The target is a MoaD/ThiS family protein from an Aerophobetes bacterium.

Target sequence: MPEVLVKFYAGLKEKIGKSEVAVKANNPKEAIDALKYKLGDNFSRWVLGKDGLIKDHYVFLVNEQIVNKENLNTKKLKEGDILHIFPPIAGG

Starting binder sequence: MAAEAKKIKKYSKGLRRLRKKVDKAAETRDEDAIEEVLEEVPSLFSEVKKEKKVNDSDTIDKMYKKLQKLLEELAKIMREIEKKQ

Here is the predicted structure of the unmutated complex.
């Protein structure tokens, strides 16, 4: 499985306690699951909805491409990809 | 109609301001400037994305695409900084 770097921005960095985390995953859905496992409630509480997908109003990118929550399991990840998670302002 | 026009003026003004801020942040690589645009650009993008769902105008669609491009430029800048570290 490729190793990818997940970066957290703005106030999300403080909620998670880290600015970045590395995980192994084949697609963004697997990366989110790995983050949930590795970081626990600090990640899932702030970032995930009841469906286990990214909350509305969060912005999620793989490298330079925006990925909507409906497409989390269809995008293929490669070794060294960078995933960006931006929270909404009010969540910051 | 008046509320829509106010939103479009707000978005347009914000987009012009953020375009300049991103260009400056990319040129200088100043840490505070980068952090500022990393917060402000995604925020405006989210507002315009929400408006796009209920407003099918060419003006909103163009603003959405411009903000998407700004986000992609920011992601590129962050990848370049990561490579140097």
């Amino acid at each position: 499985m490729p190793e990818v770097l997940v970066k957290f921005y703005a106030g999300l960095k403080e909620k998670i306690g880290k600015s970045e985390v590395a995980v192994k995953a084949n697609n963004p859905k697997e990366a989110i699951d790995a983050l949930k496992y590795k970081l626990g409630d600090n990640f899932s509480r702030w970032v995930l909805g009841k469906d286990g997908l990214i909350k509305d109003h969060y912005v999620f990118l793989v490298n330079e491409q925006i990925v909507n929550k409906e497409n989390l399991n269809t995008k293929k990840l490669k070794e060294g990809d960078i995933l960006h998670i931006f929270p909404p302002i009010a969540g910051g | 109609m008046a509320a829509e026009a106010k939103k479009i003026k707000k978005y347009s003004k914000g987009l012009r301001r953020l375009r300049k801020k991103v260009d400056k942040a990319a040129e200088t690589r100043d840490e505070d400037a980068i952090e500022e645009v990393l917060e402000e650009v995604p925020s405006l993008f989210s507002e315009v994305k929400k408006e796009k769902k209920v407003n099918d105008s060419d003006t909103i669609d163009k603003m959405y695409k411009k903000l998407q491009k700004l986000l992609e430029e920011l992601a590129k800048i962050m990848r370049e900084i990561e490579k140097k570290q």

Every structure and outcome here is a computed prediction, and none has been tested in the lab.

## Variant 1: Pro42 and Glu82

Editing the binder's Pro42 to Leu and Glu82 to Lys is predicted to make it less potent at binding the target. In the starting sequence, our first working design, Pro42 in helix 2 rests against the target's Phe86. Glu82 in helix 3 lies against the target's Leu5 and Ile82 and forms a salt bridge with its Lys7, despite sitting near its negatively charged Glu20.

A lysine could suit Glu20 but would repel Lys7. The variant cannot be placed on the target with confidence, so its contacts are unknown, and either edit could be responsible.

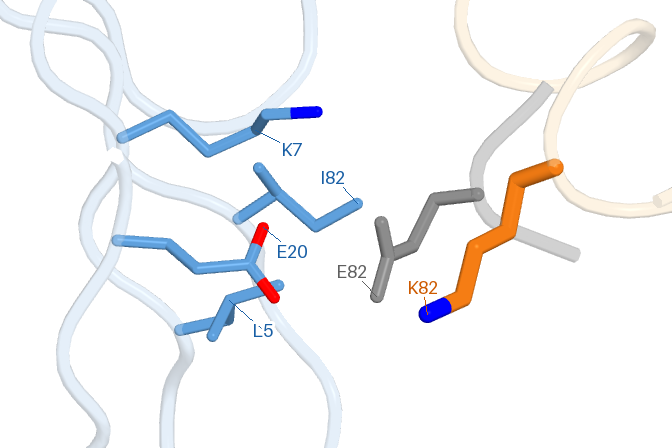
Glu82 to Lys, overlaid on the earlier design's pose, with the old side chain in gray, the new one in orange and the target's Leu5, Lys7, Glu20 and Ile82 in blue. Only one of the repeated predictions is pictured each time, with dashes for its possible hydrogen bonds; the text goes by what most predictions agree on, which may be fewer bonds.

## Variant 2: Pro42 and Leu71

With Pro42 to Ala and Leu71 to His, the binder is expected to hold more loosely than the working design. Leu71, in helix 3, only grazes a hydrophobic patch made of the target's Val59, Leu61 and Ile66. A polar histidine may be a poor neighbor for that patch, while alanine removes the ring that meets the target's Phe86. No reliable binding arrangement emerges to show which matters.

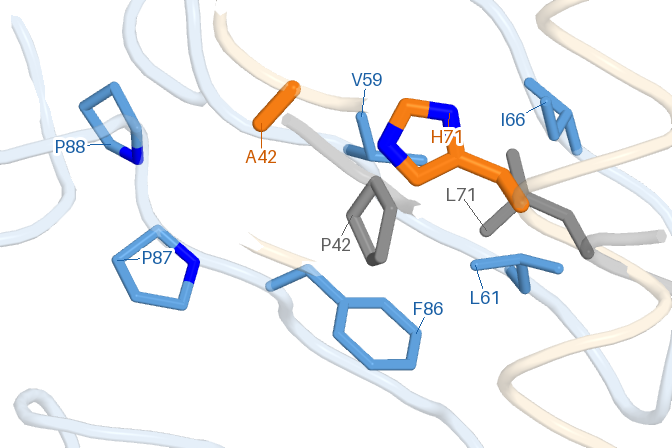
Leu71 to His and Pro42 to Ala, with the target's Val59, Leu61, Ile66 and Phe86.

## Variant 3: Gln68

After Gln68 to Trp, the modelled interface is plausibly as stable as before. The glutamine in helix 3 leans on the target's Ile66, and the tryptophan does the same, while the binder's Glu72 picks up a contact with the target's Gln65. A much larger hydrophobic surface apparently buys nothing here, so the working design keeps its glutamine.

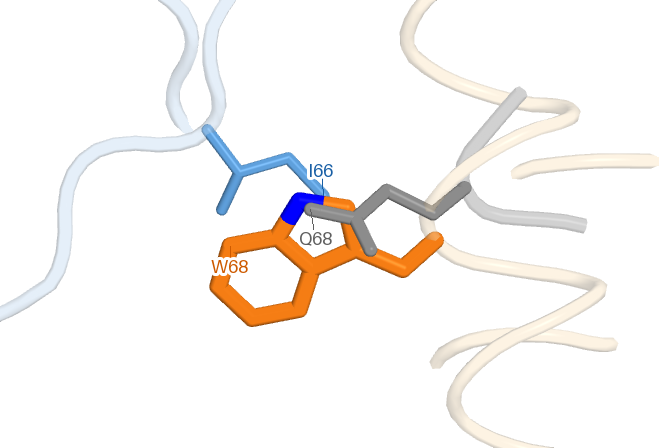
Gln68 to Trp beside the target's Ile66.

## Variant 4: Leu38

On this prediction, Leu38 to Arg would leave binding about the same. From helix 2, both side chains lie against the target's Tyr9 and Phe86. Arginine has a long hydrocarbon stem beneath its charged tip, which may let it stand in for leucine against aromatic rings. The edit is not carried forward.

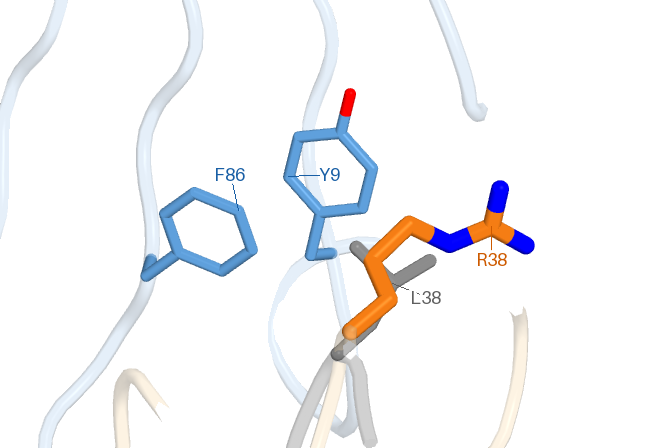
Leu38 to Arg with the target's Tyr9 and Phe86.

## Variant 5: Lys50

Lys50 to Pro renders the binder less potent in the prediction. The lysine lies along the target's His57, whereas the proline variant has no dependable placement. Proline lacks the backbone NH that helical hydrogen bonds use, so it may distort helix 2 as well as remove a contact. Lys50 stays.

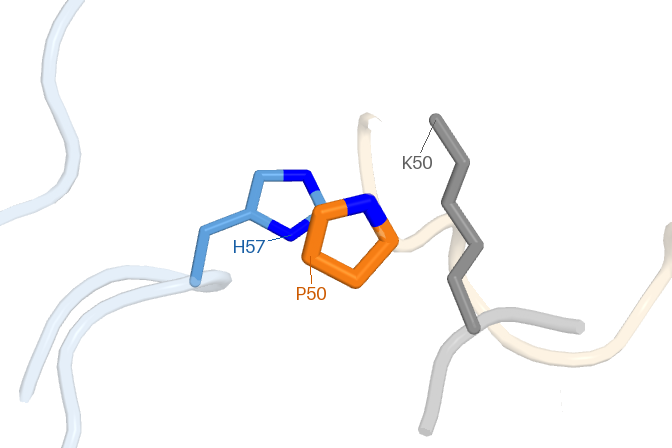
Lys50 to Pro next to the target's His57.

## Variant 6: Glu82

Glu82 to Val gives a binder predicted to be looser than the working design. Valine cannot replace the salt bridge to the target's Lys7, and its branched shape is less at home in a helix. Removing the repulsion from the target's Glu20 seems not to compensate, although the variant's position on the target is too uncertain to confirm this. The glutamate remains.

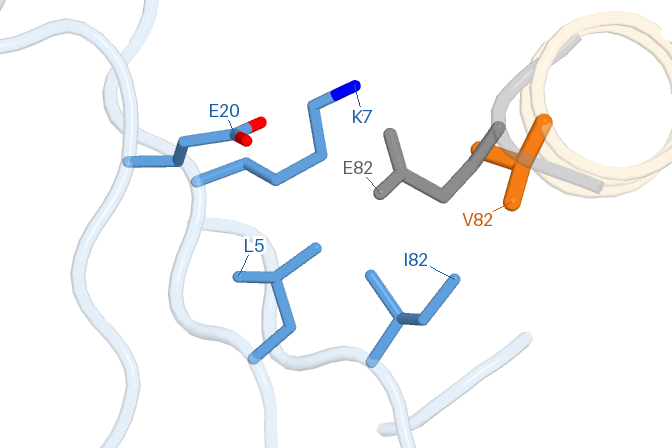
Glu82 to Val, overlaid on the earlier design's pose, with the target's Leu5, Lys7, Glu20 and Ile82.

## Variant 7: Gln68

The computed interface after Gln68 to Gly is plausibly more stable. Position 68 gives up most of its contact with the target's Ile66, but its neighbors in helix 3 gain. The binder's Leu71 now settles against the target's Leu61, and the binder's Glu72 meets the target's Gln65 and hydrogen bonds to the backbone of its Ile66.

Removing the side chain may let this stretch of helix sit closer to the target, which would also fit tryptophan bringing no benefit. Gly68 joins the working design.

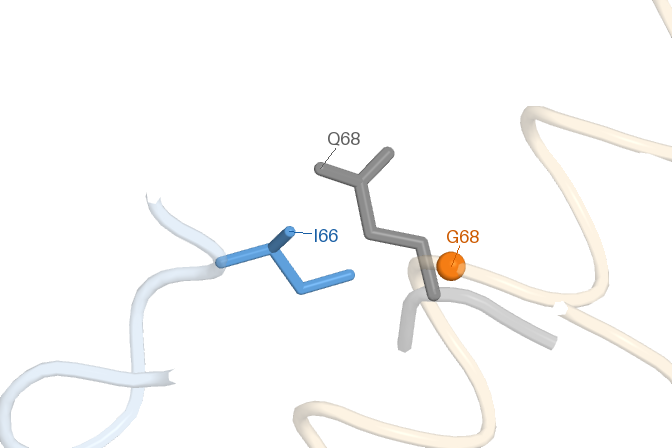
Gln68 to Gly beside the target's Ile66.

## Variant 8: Glu39 and Leu71

As modelled, Glu39 to Asp together with Leu71 to Ile would weaken binding. Glu39 in helix 2 rests on the target's Ala10, while the shorter aspartate only brushes that residue and the target's Ile89. Isoleucine keeps leucine's target partners, Val59, Leu61 and Ile66.

Elsewhere, the binder's Lys49 gains a hydrogen bond to the backbone of the target's Asp56, and the binder's Glu82 comes near the like charge of the target's Glu20. Lost reach at position 39 is one possible cause, but the two edits cannot be separated. Neither is kept.

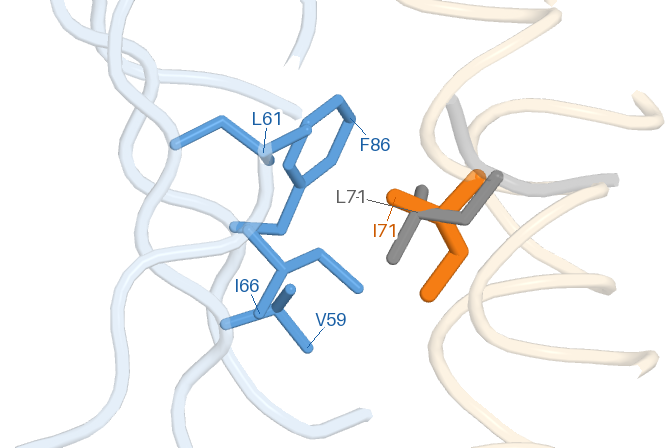
Leu71 to Ile with the target's Val59, Leu61, Ile66 and Phe86.

## Variant 9: Tyr64 and Glu82

Tyr64 to Leu and Glu82 to Trp are predicted to render the binder far less potent. The binder's Tyr64, in helix 3, makes only glancing contact with the target's Asn68, while Glu82 supplies the salt bridge to the target's Lys7. Trading that charge for a bulky ring is a reasonable suspect, given the valine result. Still, there is no trustworthy bound structure to inspect, and losing the tyrosine may contribute. Both edits are dropped.

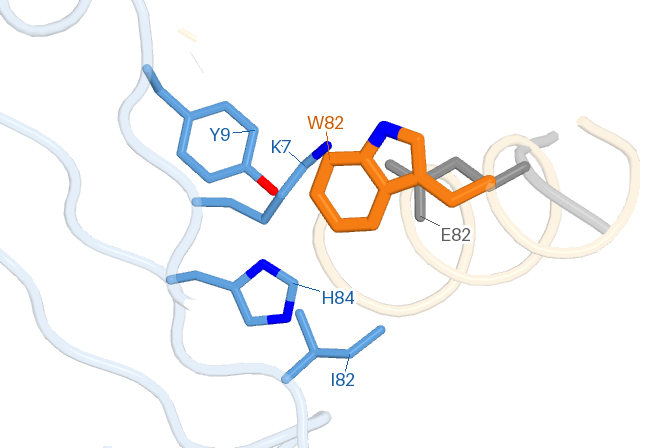
Glu82 to Trp with the target's Lys7, Tyr9, Ile82 and His84.

## Variant 10: Glu72 and Glu82

With Glu72 to Phe and Glu82 to Asp, the predicted hold is looser than the working design's. Glu72 lies across the target's Glu64, Gln65 and Ile66 and hydrogen bonds to the Ile66 backbone. Phenylalanine cannot make that bond and retains only the Glu64 contact.

Asp82 keeps its charge but loses the salt bridge to the target's Lys7, probably because it is one carbon shorter. The binder's Leu38 and Lys76 also lose contact with the target's Phe86 and Glu64, respectively. Either edit could be costly, and neither is adopted.

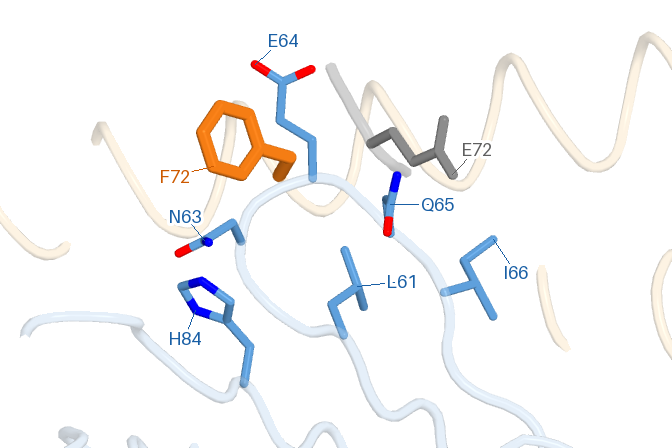
Glu72 to Phe with target residues including Glu64, Gln65 and Ile66.

## Variant 11: Phe45 and Arg79

After Phe45 to Tyr and Arg79 to Lys, the interface is predicted to be more stable. In helix 2, tyrosine covers the target's Val59 and Ile66 just as phenylalanine does. In helix 3, lysine preserves arginine's salt bridge with the target's Glu64. These unchanged contacts do not explain the gain, and neither edit can be credited alone. Both enter the working design.

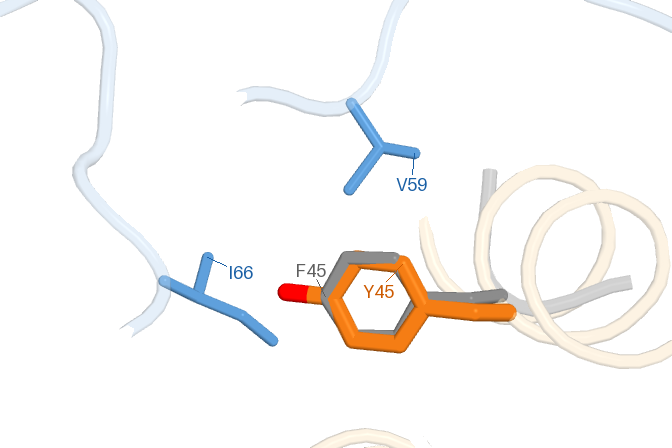
Phe45 to Tyr with the target's Val59 and Ile66.

## Variant 12: Ala75

On this prediction, Ala75 to Met would make binding stronger. In the working design, this helix 3 alanine contacts only the target's Glu64. Methionine keeps that contact and extends to the target's His84 and Phe86. Its long, flexible, nonpolar side chain probably fills space beside those rings that alanine leaves open. Met75 is carried forward.

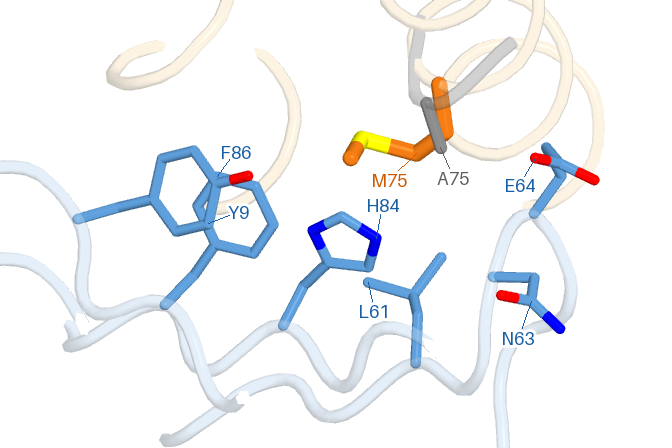
Ala75 to Met with target residues including Glu64, His84 and Phe86.

## Variant 13: Glu72

Glu72 to Lys lowers the binder's predicted potency. Lysine might look like a good partner for the target's Glu64, but it touches that residue without forming a salt bridge. Meanwhile, the contacts with the target's Gln65 and Ile66 disappear, including the backbone hydrogen bond. Glutamate can accept a hydrogen bond from a backbone NH, which neither a lysine nor a phenylalanine side chain can do, and that may be what this spot requires.

The binder's Lys53 also loses a salt bridge with the target's Asp56. A new hydrogen bond from the binder's Lys49 to the target's Asn68, and contact between Met75 and the target's Leu61, apparently fall short of compensating. Glu72 stays.

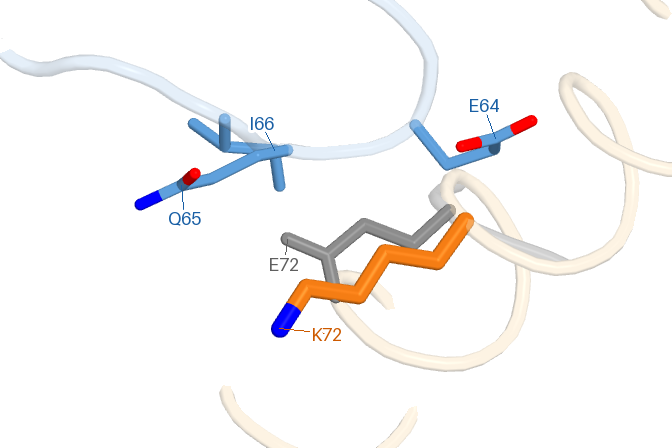
Glu72 to Lys with the target's Glu64, Gln65 and Ile66.

## Variant 14: Gly68 and Leu74

Gly68 to His with Leu74 to His is expected to bind more loosely than the working design. His68 restores contact with the target's Ile66, but the binder's Leu71 parts from the target's Leu61, and Glu82 loses its bridge to the target's Lys7. In helix 2, Glu39 gains a hydrogen bond to the target's Ala10 backbone and Pro42 meets the target's Val59.

This fits the idea that a side chain at position 68 holds helix 3 away. However, although position 74 has no consistent target contact before or after, histidine there could disturb the binder's own packing. Neither edit is kept.

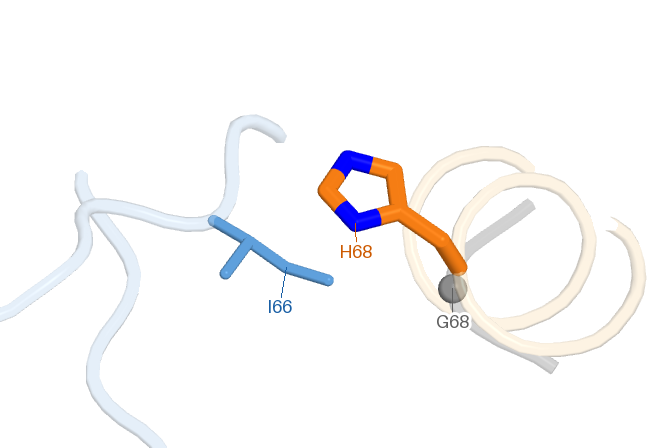
Gly68 to His beside the target's Ile66.

## Variant 15: Pro42

With Pro42 to Ala alone, the modelled interface is plausibly less stable. Alanine still touches the target's Phe86, but the contacts around it shift. The binder's Leu38 leaves the target's Tyr9, which meets the binder's Glu35 instead, while Glu39 reaches the target's Phe86 and hydrogen bonds to its Ala10 backbone.

Alanine normally suits a helix better than proline does. Here, though, proline may shape helix 2 to fit the target, in line with both earlier variants that replace it. Pro42 remains.

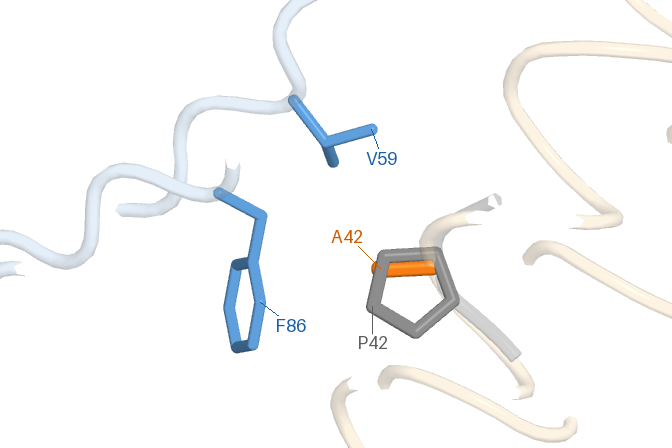
Pro42 to Ala with the target's Val59 and Phe86.

## Variant 16: Lys50 and Met75

As computed, Lys50 to His and Met75 to Phe would make binding much weaker. Histidine scarcely reaches the target's His57, on which the lysine rests. Phenylalanine retains methionine's partners and adds the target's Leu61, yet the binder's Leu38 loses the target's Tyr9. A rigid ring may fit less well than a flexible chain, but the loss at position 50 could matter just as much. Both edits are set aside.

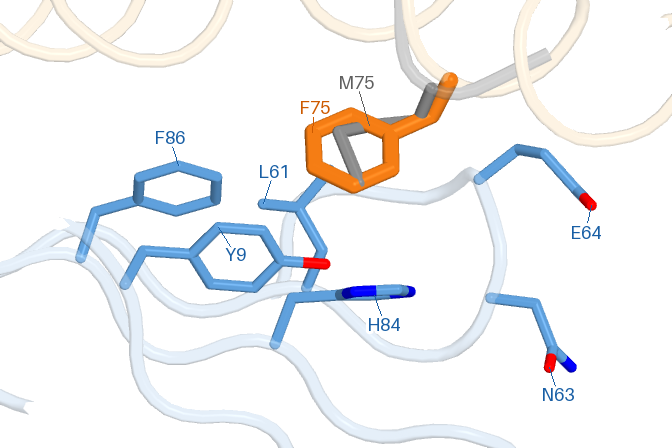
Met75 to Phe with target residues including Tyr9, Leu61, Glu64, His84 and Phe86.

## What the predictions favor

The best design combines Phe45 to Tyr, Gln68 to Gly, Ala75 to Met and Arg79 to Lys. It is predicted to bind far better than the starting design, and its interface is modelled with confidence.

Final binder sequence: MAAEAKKIKKYSKGLRRLRKKVDKAAETRDEDAIEEVLEEVPSLYSEVKKEKKVNDSDTIDKMYKKLGKLLEELMKIMKEIEKKQ

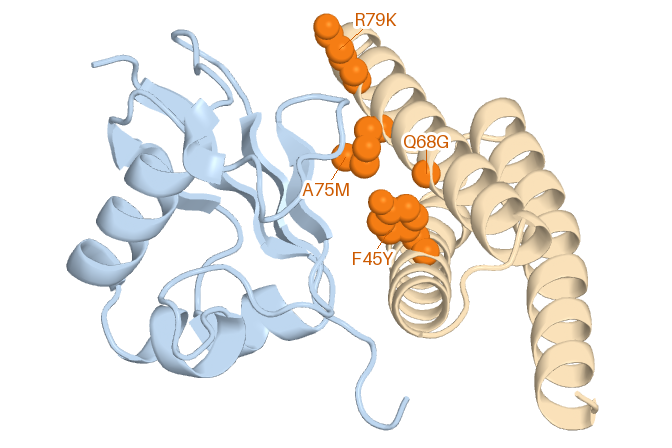
The whole final complex, with the target in pale blue, the binder in pale orange and the side chains that differ from the start as orange spheres.

The predictions favor a binder that covers the nonpolar face of the target's strands with two helices. On helix 2, that means proline at position 42 against the target's Phe86 and an aromatic ring at 45 over its Val59 and Ile66. Position 38 accepts leucine or arginine against the target's Tyr9 and Phe86. On helix 3, glycine at 68 appears to let Leu71 reach the target's Leu61, while methionine at 75 extends to its His84 and Phe86.

Around that center, the favored polar contacts depend on both chemistry and reach. Glutamate at 72 bonds to the target's Ile66 backbone, glutamate at 82 pairs with its Lys7, and a positive side chain at 79 pairs with its Glu64. The binder's Glu35, Ser46 and Lys53 engage the target's Lys13, His57 backbone and Asp56, respectively, though no edit tests them.

Single edits argue against alanine at binder position 42, proline at 50, lysine at 72 and valine at 82. Paired edits cast less certain doubt on shortening the glutamates at 39 and 82, and on phenylalanine at 72 or 75. Overall, the predictions favor adding bulk only where there seems to be room, while keeping the binder's Glu72 and Glu82 within reach of their partners.